# Swapping side chains on a minibinder for a bacterial DUF305 protein

The residue to get your bearings by is a histidine, the first of an adjacent pair, in a methionine-rich helical surface of the target, a bacterial DUF305 domain-containing protein. The 79-residue minibinder lays its first helix across that surface, with its second helix alongside.

Target sequence: MKRMITAGLLAFGWLAAAHAEHPGAHLHGAPDVPAQYGPSFERFAGEMNVGMGKMMTDMHAPGYTGDPDIDFLAMMIPHHEGAVDMARLVLQHGNDPVTRKLAEDIIASQRVEIEGMQRRLEGLRRGASRVDPGGYPALSGTRGD

Starting binder: SEADLFAVLLFVYGFYDFLAQDLRHMLAAYRRNGSVSPEQIARIAREYRFARRQAERLARQLEELARRANRSDGPFRAA

Computed backbone of the complex, before any changes:
């Protein structure tokens, strides 16, 4: 089955994940913010953590109907909305033009994916065909053909 | 700058980490319910594994950046 996580975030393809200790003002599983980044960055990380908590709350709010296609999209829409909010925090913190451009591009792509997911979710709730799913529109990079 | 890179990686990490947590929660709920087919569970499990792998990759990069910052001769860090 094709991966259904947004292709827009795959631009960080050289990134590697690790098991991390999780104390202090950091996101779940992330390492501590280096002290050399300073108190302004620590406030940013704290705001990020608060925003992630809100995103999690919003992702759980729809509940589960028992239909995985509907439930996945209903969860993914608020997930992407939260990601837009987090990218805006990156823009408020960062001064590097290249990093800011990347954050703007992420925001734009997430909004397009949200719209596609909303349309697909509405269709599924109305009984749209699932015989040839191909994957979720917002989560497949190959659907942009 | 390394701080700006850390910020972007932290954002992308959070995106995948929270997605993985929610997919795990969904899988647990579906397994308790028993009404979702094994094929549907497998689809969600594949999405969970992908998100988990991305989160793990990003956490390692964040940890490496943090270690480099903590070892550097920067003005706020003494070894």
């Amino acid at each position: 089955m094709k991966r259904m996580i947004t292709a827009g975030l795959l631009a960080f393809g050289w990134l590697a994940a690790a098991h991390a200790e999780h104390p202090g003002a950091h996101l779940h599983g992330a390492p501590d913010v280096p002290a050399q980044y300073g108190p302004s960055f620590e406030r940013f990380a704290g705001e990020m953590n608060v925003g992630m908590g809100k995103m999690m709350t919003d992702m759980h709010a729809p509940g589960y109907t028992g239909d995985p296609d509907i439930d996945f999209l209903a969860m993914m829409i608020p997930h992407h909305e939260g990601a837009v909010d987090m990218a805006r925090l990156v823009l408020q913190h960062g001064n590097d033009p290249v990093t800011r451009k990347l954050a703007e591009d992420i925001i734009a792509s997430q909004r397009v994916e949200i719209e596609g997911m909303q349309r697909r979710l509405e269709g599924l709730r109305r009984g749209a065909s699932r015989v040839d799913p191909g994957g979720y529109p917002a989560l497949s990079g190959t659907r942009g053909d | 700058s390394e701080a700006d890179l850390f910020a972007v990686l932290l954002f992308v990490y959070g995106f995948y980490d929270f997605l993985a947590q929610d997919l795990r929660h969904m899988l647990a709920a579906y397994r308790r319910n028993g009404s979702v087919s094994p094929e549907q569970i497998a689809r969600i499990a594949r999405e969970y594994r992908f998100a988990r792998r991305q989160a793990e990759r990003l956490a390692r990069q964040l940890e490496e950046l943090a270690r480099r910052a903590n070892r550097s001769d920067g003005p706020f860090r003494a070894a």

All structures and binding effects here are model predictions, so experiments might show something different. Each round is built on, and compared with, the best design so far, which I call the current lead.

## Round 1: Asn70Glu

Asn70, in the binder's second helix, only grazes the target's Pro34 and Ala35. In the prediction, Asn70Glu appears inconsequential for binding, and the starting design stays the lead.

The glutamate brushes target Gln36, and the binder settles a little differently. Such a peripheral position probably has little to gain or lose.

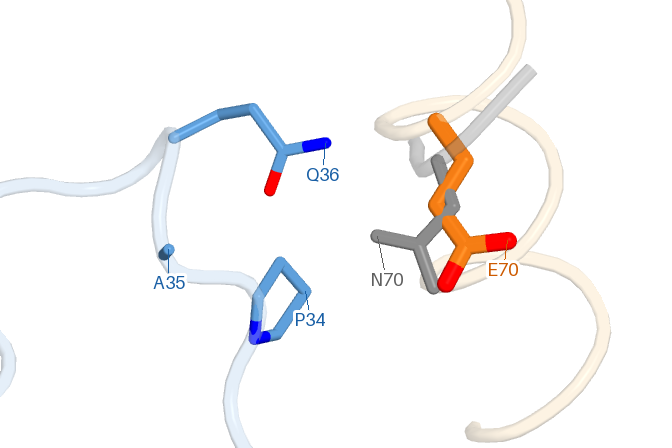
Asn70Glu near target Pro34, Ala35 and Gln36, with the old side chain gray, the new one orange and target residues blue. Here and below, any dashes link polar atoms that lie close in one sampled model; the text goes by what most predictions agree on, which may be fewer bonds.

## Round 2: Leu19His

Binder Leu19, in the first helix, rests against the target's Ile5, Met76 and His79. Introduced into the current lead, Leu19His produces a large predicted loss in binding and is dropped.

The model cannot place this variant reliably, so there are no new contacts to read. A polar ring is probably a poor substitute for leucine in these largely greasy surroundings.

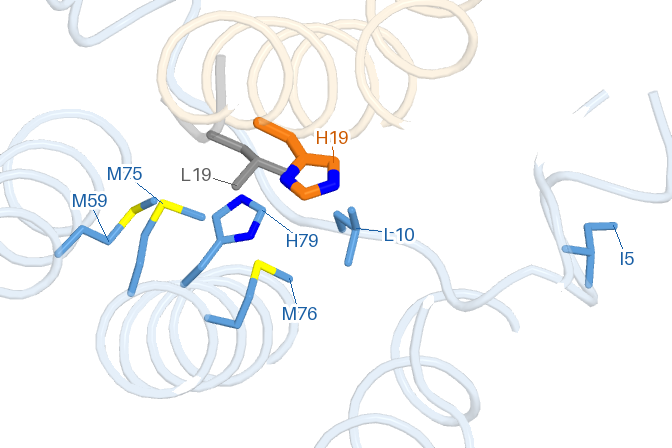
Leu19His with target Ile5, Met75, Met76 and His79.

## Round 3: Leu58Met

Leu58, in the binder's second helix, has no consistent contact with the target. Status of Leu58Met: predicted affinity improves, making this the new lead.

Methionine finds no lasting partner either, and binder Val12 loses touch with target Leu9. The contacts don't explain the gain.

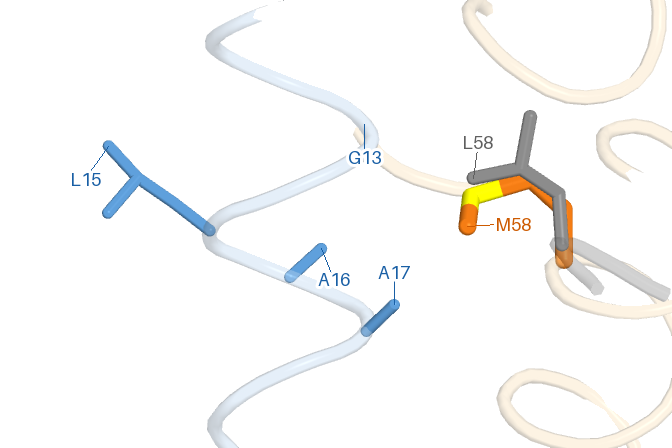
Leu58Met with target Gly13, Leu15, Ala16 and Ala17.

## Round 4: Glu2Arg and Phe18Trp

Both swaps are in the first helix, where binder Glu2 skims target Tyr37 and binder Phe18 lies against target Met52, Met55 and Met56. Together they appear strongly detrimental to predicted binding, and neither is kept.

No dependable binding arrangement emerges. Tryptophan may be too bulky for the methionine patch, but the charge reversal at position 2 comes with it, so neither can be singled out.

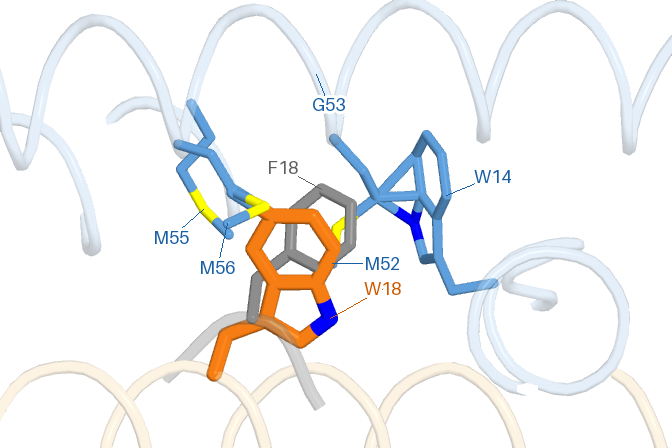
Phe18Trp with target Met52, Met55 and Met56.

## Round 5: Asp4Tyr

Near the start of the first helix, binder Asp4 touches target Gly94, Asp96 and Thr99 and hydrogen-bonds to the Asp96 backbone. Putting Asp4Tyr into the current lead lowers predicted binding, so aspartate stays.

Tyrosine leans on target Phe44, His93 and Gly94 without that hydrogen bond. The binder moves, and its Phe11 loses target Ala87 and Ile106. The ring seems to find its new neighbours at the expense of more central packing.

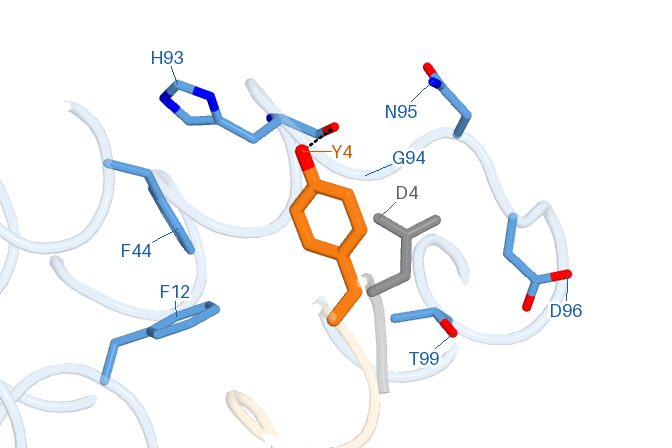
Asp4Tyr with target Phe44, His93, Gly94, Asp96 and Thr99.

## Round 6: Phe6Asp

Binder Phe6, also in the first helix, nestles among target Val33, Pro34, Tyr37 and Phe41. Status of Phe6Asp: predicted affinity falls far below that of the current lead, which stands.

The model finds no convincing placement. The likely problem is that a short, charged side chain cannot fill this hydrophobic nook and is costly to strip of water.

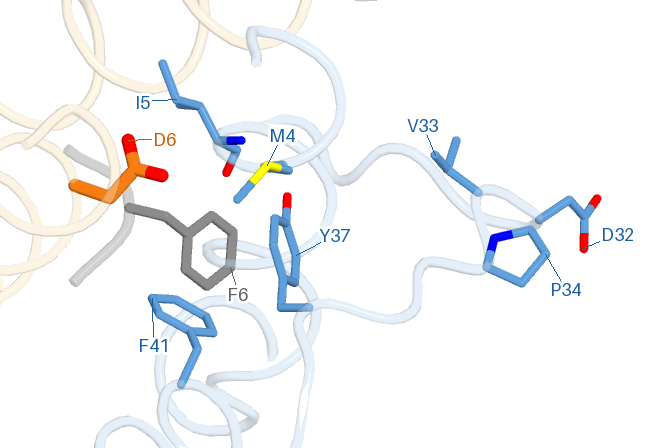
Phe6Asp with target Val33, Pro34, Tyr37 and Phe41.

## Round 7: Ala7Ile

Next door, binder Ala7 points its methyl at target Phe41 and Phe44. Ala7Ile appears very harmful to modelled binding and is set aside.

Isoleucine keeps those neighbours and reaches target Val90, but the binder is displaced: its Phe11 loses target Ala87, and its Phe15 loses target His80. I read this as a tight spot where a branched side chain props the helix away.

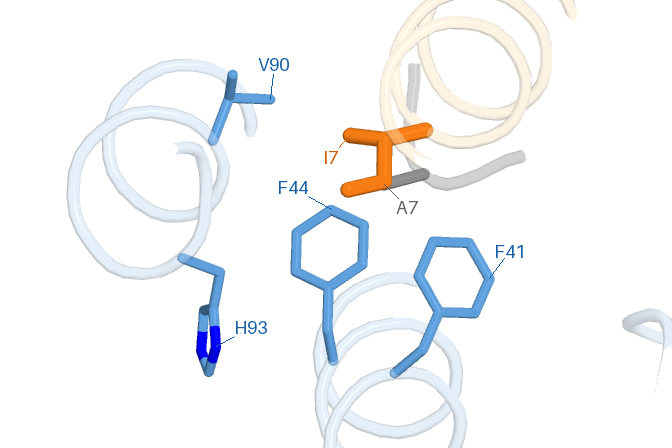
Ala7Ile with target Phe41, Phe44 and Val90.

## Round 8: Ala3Gln and Gly14Tyr

In the first helix, binder Ala3 contacts target Tyr37 and Phe41, while binder Gly14 is only just within reach of target Met52 and Met55. Added to the current lead, the pair produces a predicted gain in binding, and both carry forward.

Gln3 keeps the aromatic neighbours and hydrogen-bonds to the Tyr37 backbone. Tyr14 meets target Pro31 and Met52, and binder Leu10 and Tyr13 also pick up Pro31. The hydrogen bond could help, as could filling the space glycine leaves, but the credit can't be divided.

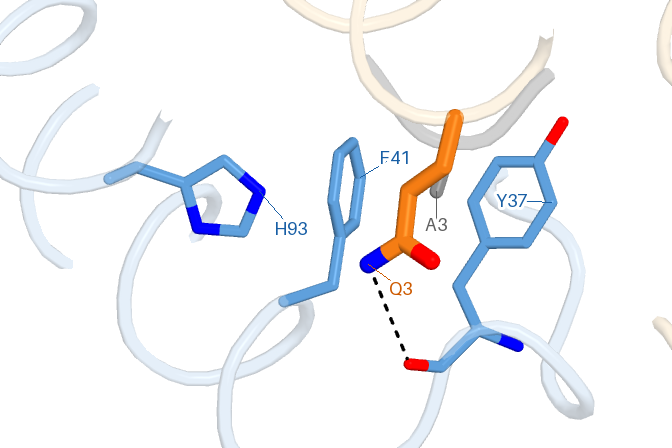
Ala3Gln with target Tyr37, Phe41 and His93.

## Round 9: Gln40Ile and Arg43Met

In the second helix, binder Gln40 sits against target Pro68, and binder Arg43 forms a salt bridge with target Asp69. Status of the pair: predicted affinity is greatly diminished, and both are discarded.

Ile40 only brushes target Pro68 and Asp69, Met43 contacts target Leu139, and the repositioned binder loses its contact between Phe15 and target His80. Removing polar partners beside an aspartate is a plausible cause, though neither swap is isolated.

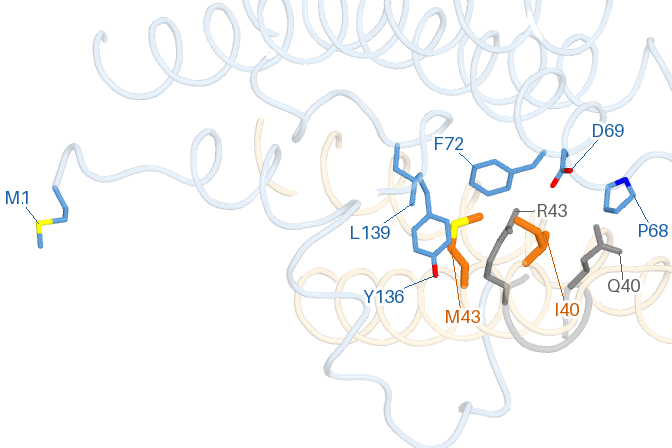
Gln40Ile and Arg43Met with target Pro68, Asp69 and Leu139.

## Round 10: Met26Gln and Gln61Leu

Binder Met26, late in the first helix, lies among target Tyr64, Asp71 and Met75. Binder Gln61, in the second, touches target Ala16. The combination appears severely detrimental to predicted binding, so the lead is unchanged.

The binder shifts, Gln26 keeps only target Tyr64, and Leu61 has no regular partner. Losing methionine's nonpolar packing may matter, but so may the change at 61.

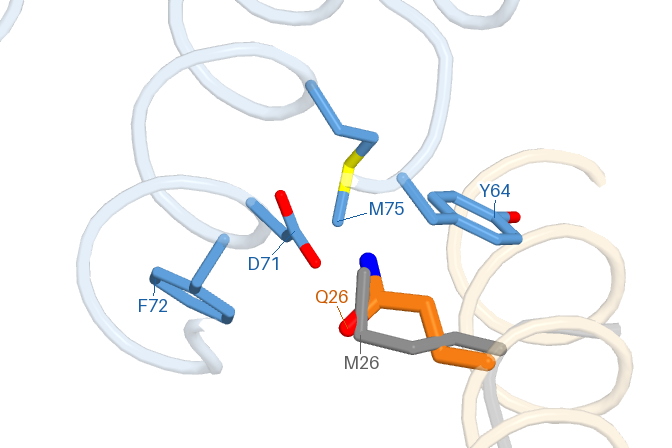
Met26Gln with target Tyr64, Asp71 and Met75.

## Round 11: Phe18Ala

Binder Phe18 still faces the target's Met52, Met55 and Met56. Introduced into the current lead, Phe18Ala produces a large gain in predicted binding and becomes the new lead.

Alanine reaches the same methionines with only a methyl group. Meanwhile binder Leu10 gains target Ala45, and binder Tyr14 gains target Asn49 and Met86. The phenyl ring was probably crowding the patch, and trimming it lets the helix seat better. That would fit round 4's tryptophan result, although that test is confounded.

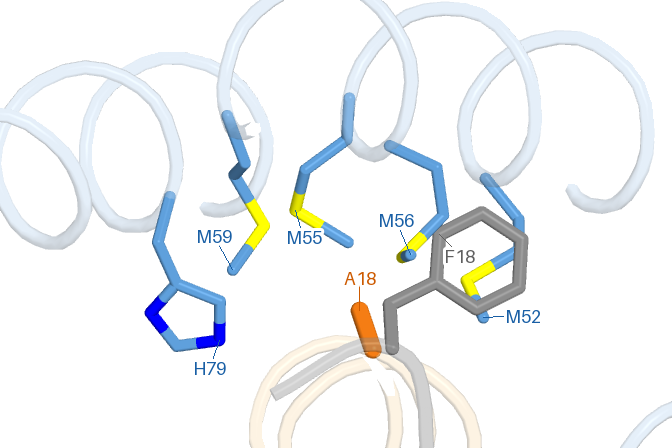
Phe18Ala with target Met52, Met55 and Met56.

## Round 12: Ala59Arg and Asp73Ala

Binder Ala59, in the second helix, touches target Leu27, while Asp73, in the loop that follows, has no stable target partner. Status of the pair: predicted affinity is about level with the current lead, so neither is adopted.

Arg59 reaches target His28 and Pro31 and hydrogen-bonds to the Gly29 backbone, and Ala73 meets target Gln36. The binder adjusts, and its Tyr13 loses target Leu27. These gains and losses along the edge may simply cancel.

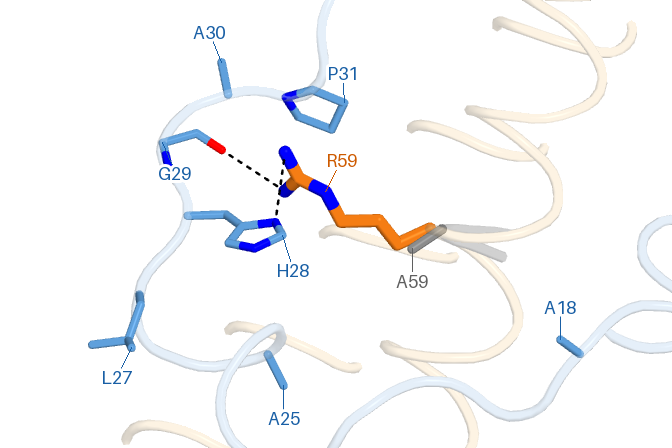
Ala59Arg with target Leu27, His28, Gly29 and Pro31.

## Round 13: Val12Phe

The binder's Val12, in the first helix, leans against the target's Phe12. Val12Phe appears to make little difference to modelled binding, and valine stays.

With the binder slightly rearranged, the new ring only grazes target Ile106. The extra bulk seems to be tolerated without finding a pocket to fill.

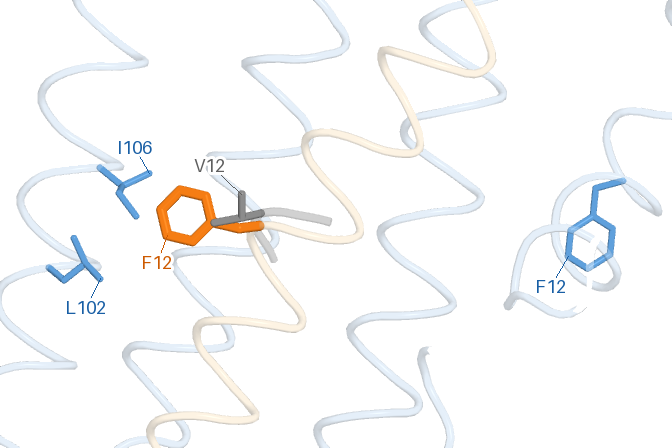
Binder Val12Phe with the target's Phe12, Leu102 and Ile106.

## Round 14: Leu19Met

Binder Leu19 now contacts target Met75, Met76 and His79. In the current lead, Leu19Met produces no net change in predicted binding and is not taken up.

Methionine retains target Met76 and His79. Set beside the histidine of round 2, this suggests that the position needs a nonpolar side chain but is flexible about its shape.

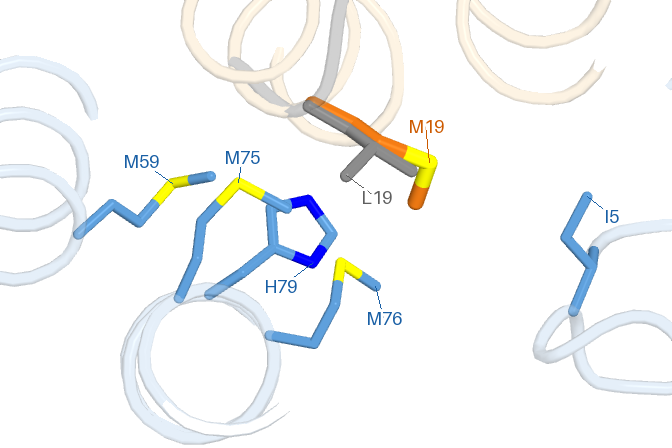
Leu19Met with target Met75, Met76 and His79.

## Round 15: Asp73Ala

Binder Asp73, the loop residue without a consistent target contact, is now swapped alone. Status of Asp73Ala: predicted affinity is retained, and the lead stays put.

Alanine again meets target Gln36, the binder again moves, and its Tyr13 again loses target Leu27. Those changes therefore don't require Ala59Arg, which seems to add little in round 12 despite its hydrogen bond.

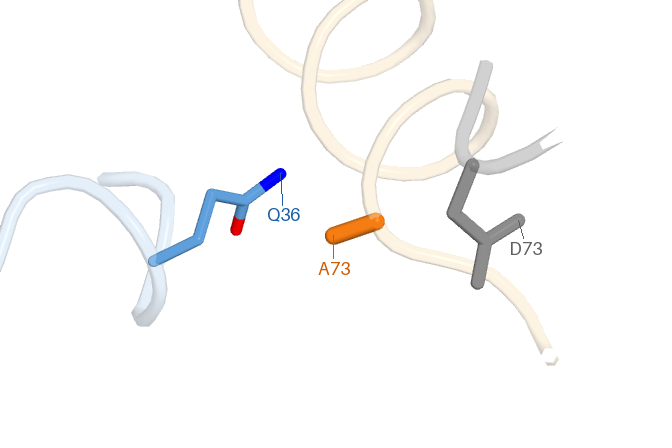
Asp73Ala beside target Gln36.

## Round 16: Gln40Lys

Binder Gln40 rests against target Pro68. Gln40Lys appears neutral for predicted binding, so glutamine remains.

Lysine keeps that contact. As the binder resettles, its Ile44 gains target Pro68, while its Met26 loses a backbone hydrogen bond to target Tyr64. Either long, polar side chain seems to serve, probably by laying its carbon stem against the proline.

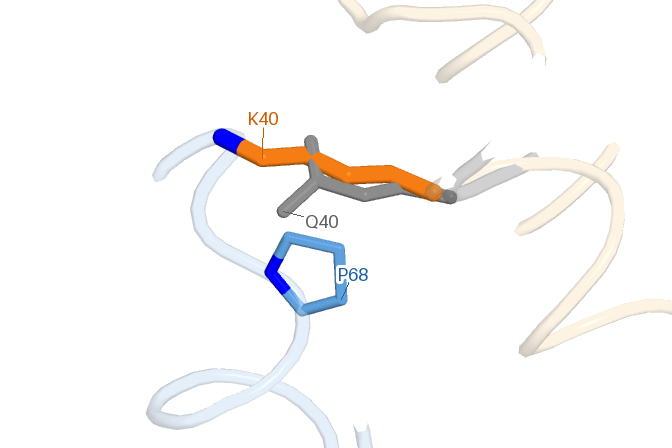
Gln40Lys beside target Pro68.

## Round 17: Asn70Glu

Binder Asn70 has only a glancing contact with target Pro34. Introduced into the current lead, Asn70Glu leaves predicted binding essentially unchanged and is not kept.

Glutamate skims target Gln36, as in round 1. Binder Ala69 gains target Tyr37, and binder Asp22 loses a hydrogen bond to target Tyr64. In both backgrounds, position 70 looks too peripheral to matter much.

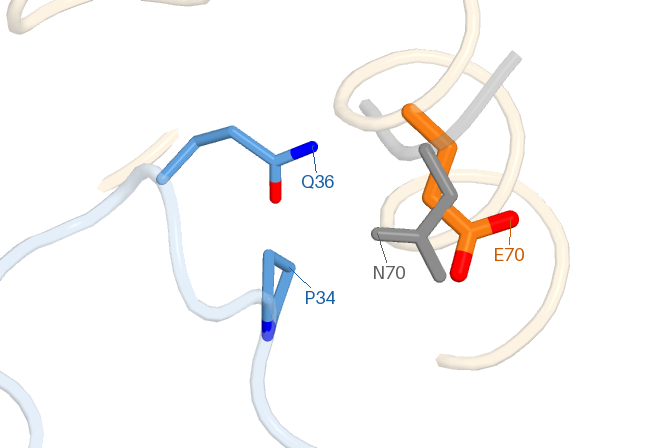
Asn70Glu near target Pro34 and Gln36.

## What this target wants from a binder

The best design comes from round 11 and carries Ala3Gln, Gly14Tyr, Phe18Ala and Leu58Met. Its predicted binding is far better than the start's, with a confidently modelled interface.

Final binder: SEQDLFAVLLFVYYFYDALAQDLRHMLAAYRRNGSVSPEQIARIAREYRFARRQAERMARQLEELARRANRSDGPFRAA

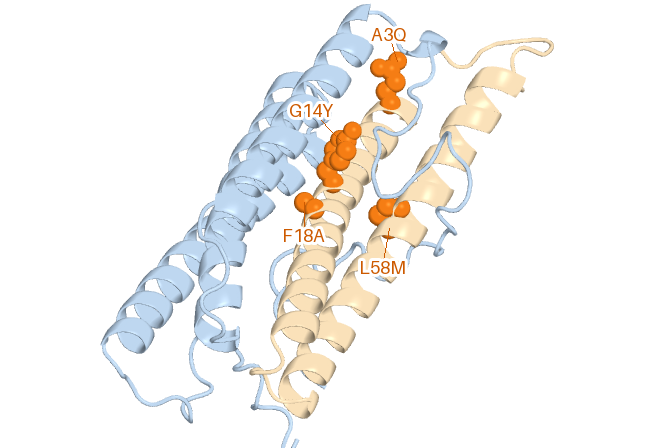
The final complex, with the target pale blue, the binder pale orange and side chains that differ from the start shown as orange spheres.

The predictions favor a first helix that alternates large and small nonpolar side chains to match the target's contours. Binder position 6 suits an aromatic ring against target Tyr37 and Phe41, and position 19 takes leucine or methionine beside target Met76 and His79. Positions 7 and 18 do best with alanine, facing the target's Phe41 and Phe44 and its methionine patch respectively. Binder Gln3 and Tyr14 are favored as a pair, and Met58 for reasons the contacts don't reveal.

Other binder residues carry the modelled interface but are never swapped. Phe11 sits against target Met86, Ala87 and Ile106, and Phe15 against target His79. Asp22 hydrogen-bonds to target His60 and Tyr64, and Tyr30 to target Asp71.

The predictions argue against aspartate at binder position 6, histidine at 19, tyrosine at 4, and extra bulk at 7 or 18. More tentatively, since the evidence comes from paired swaps, they favor keeping Met26 and the polar residues at 40 and 43. The edge swaps at 59, 70 and 73 bring no predicted gain, so the fit of the first helix deserves attention first.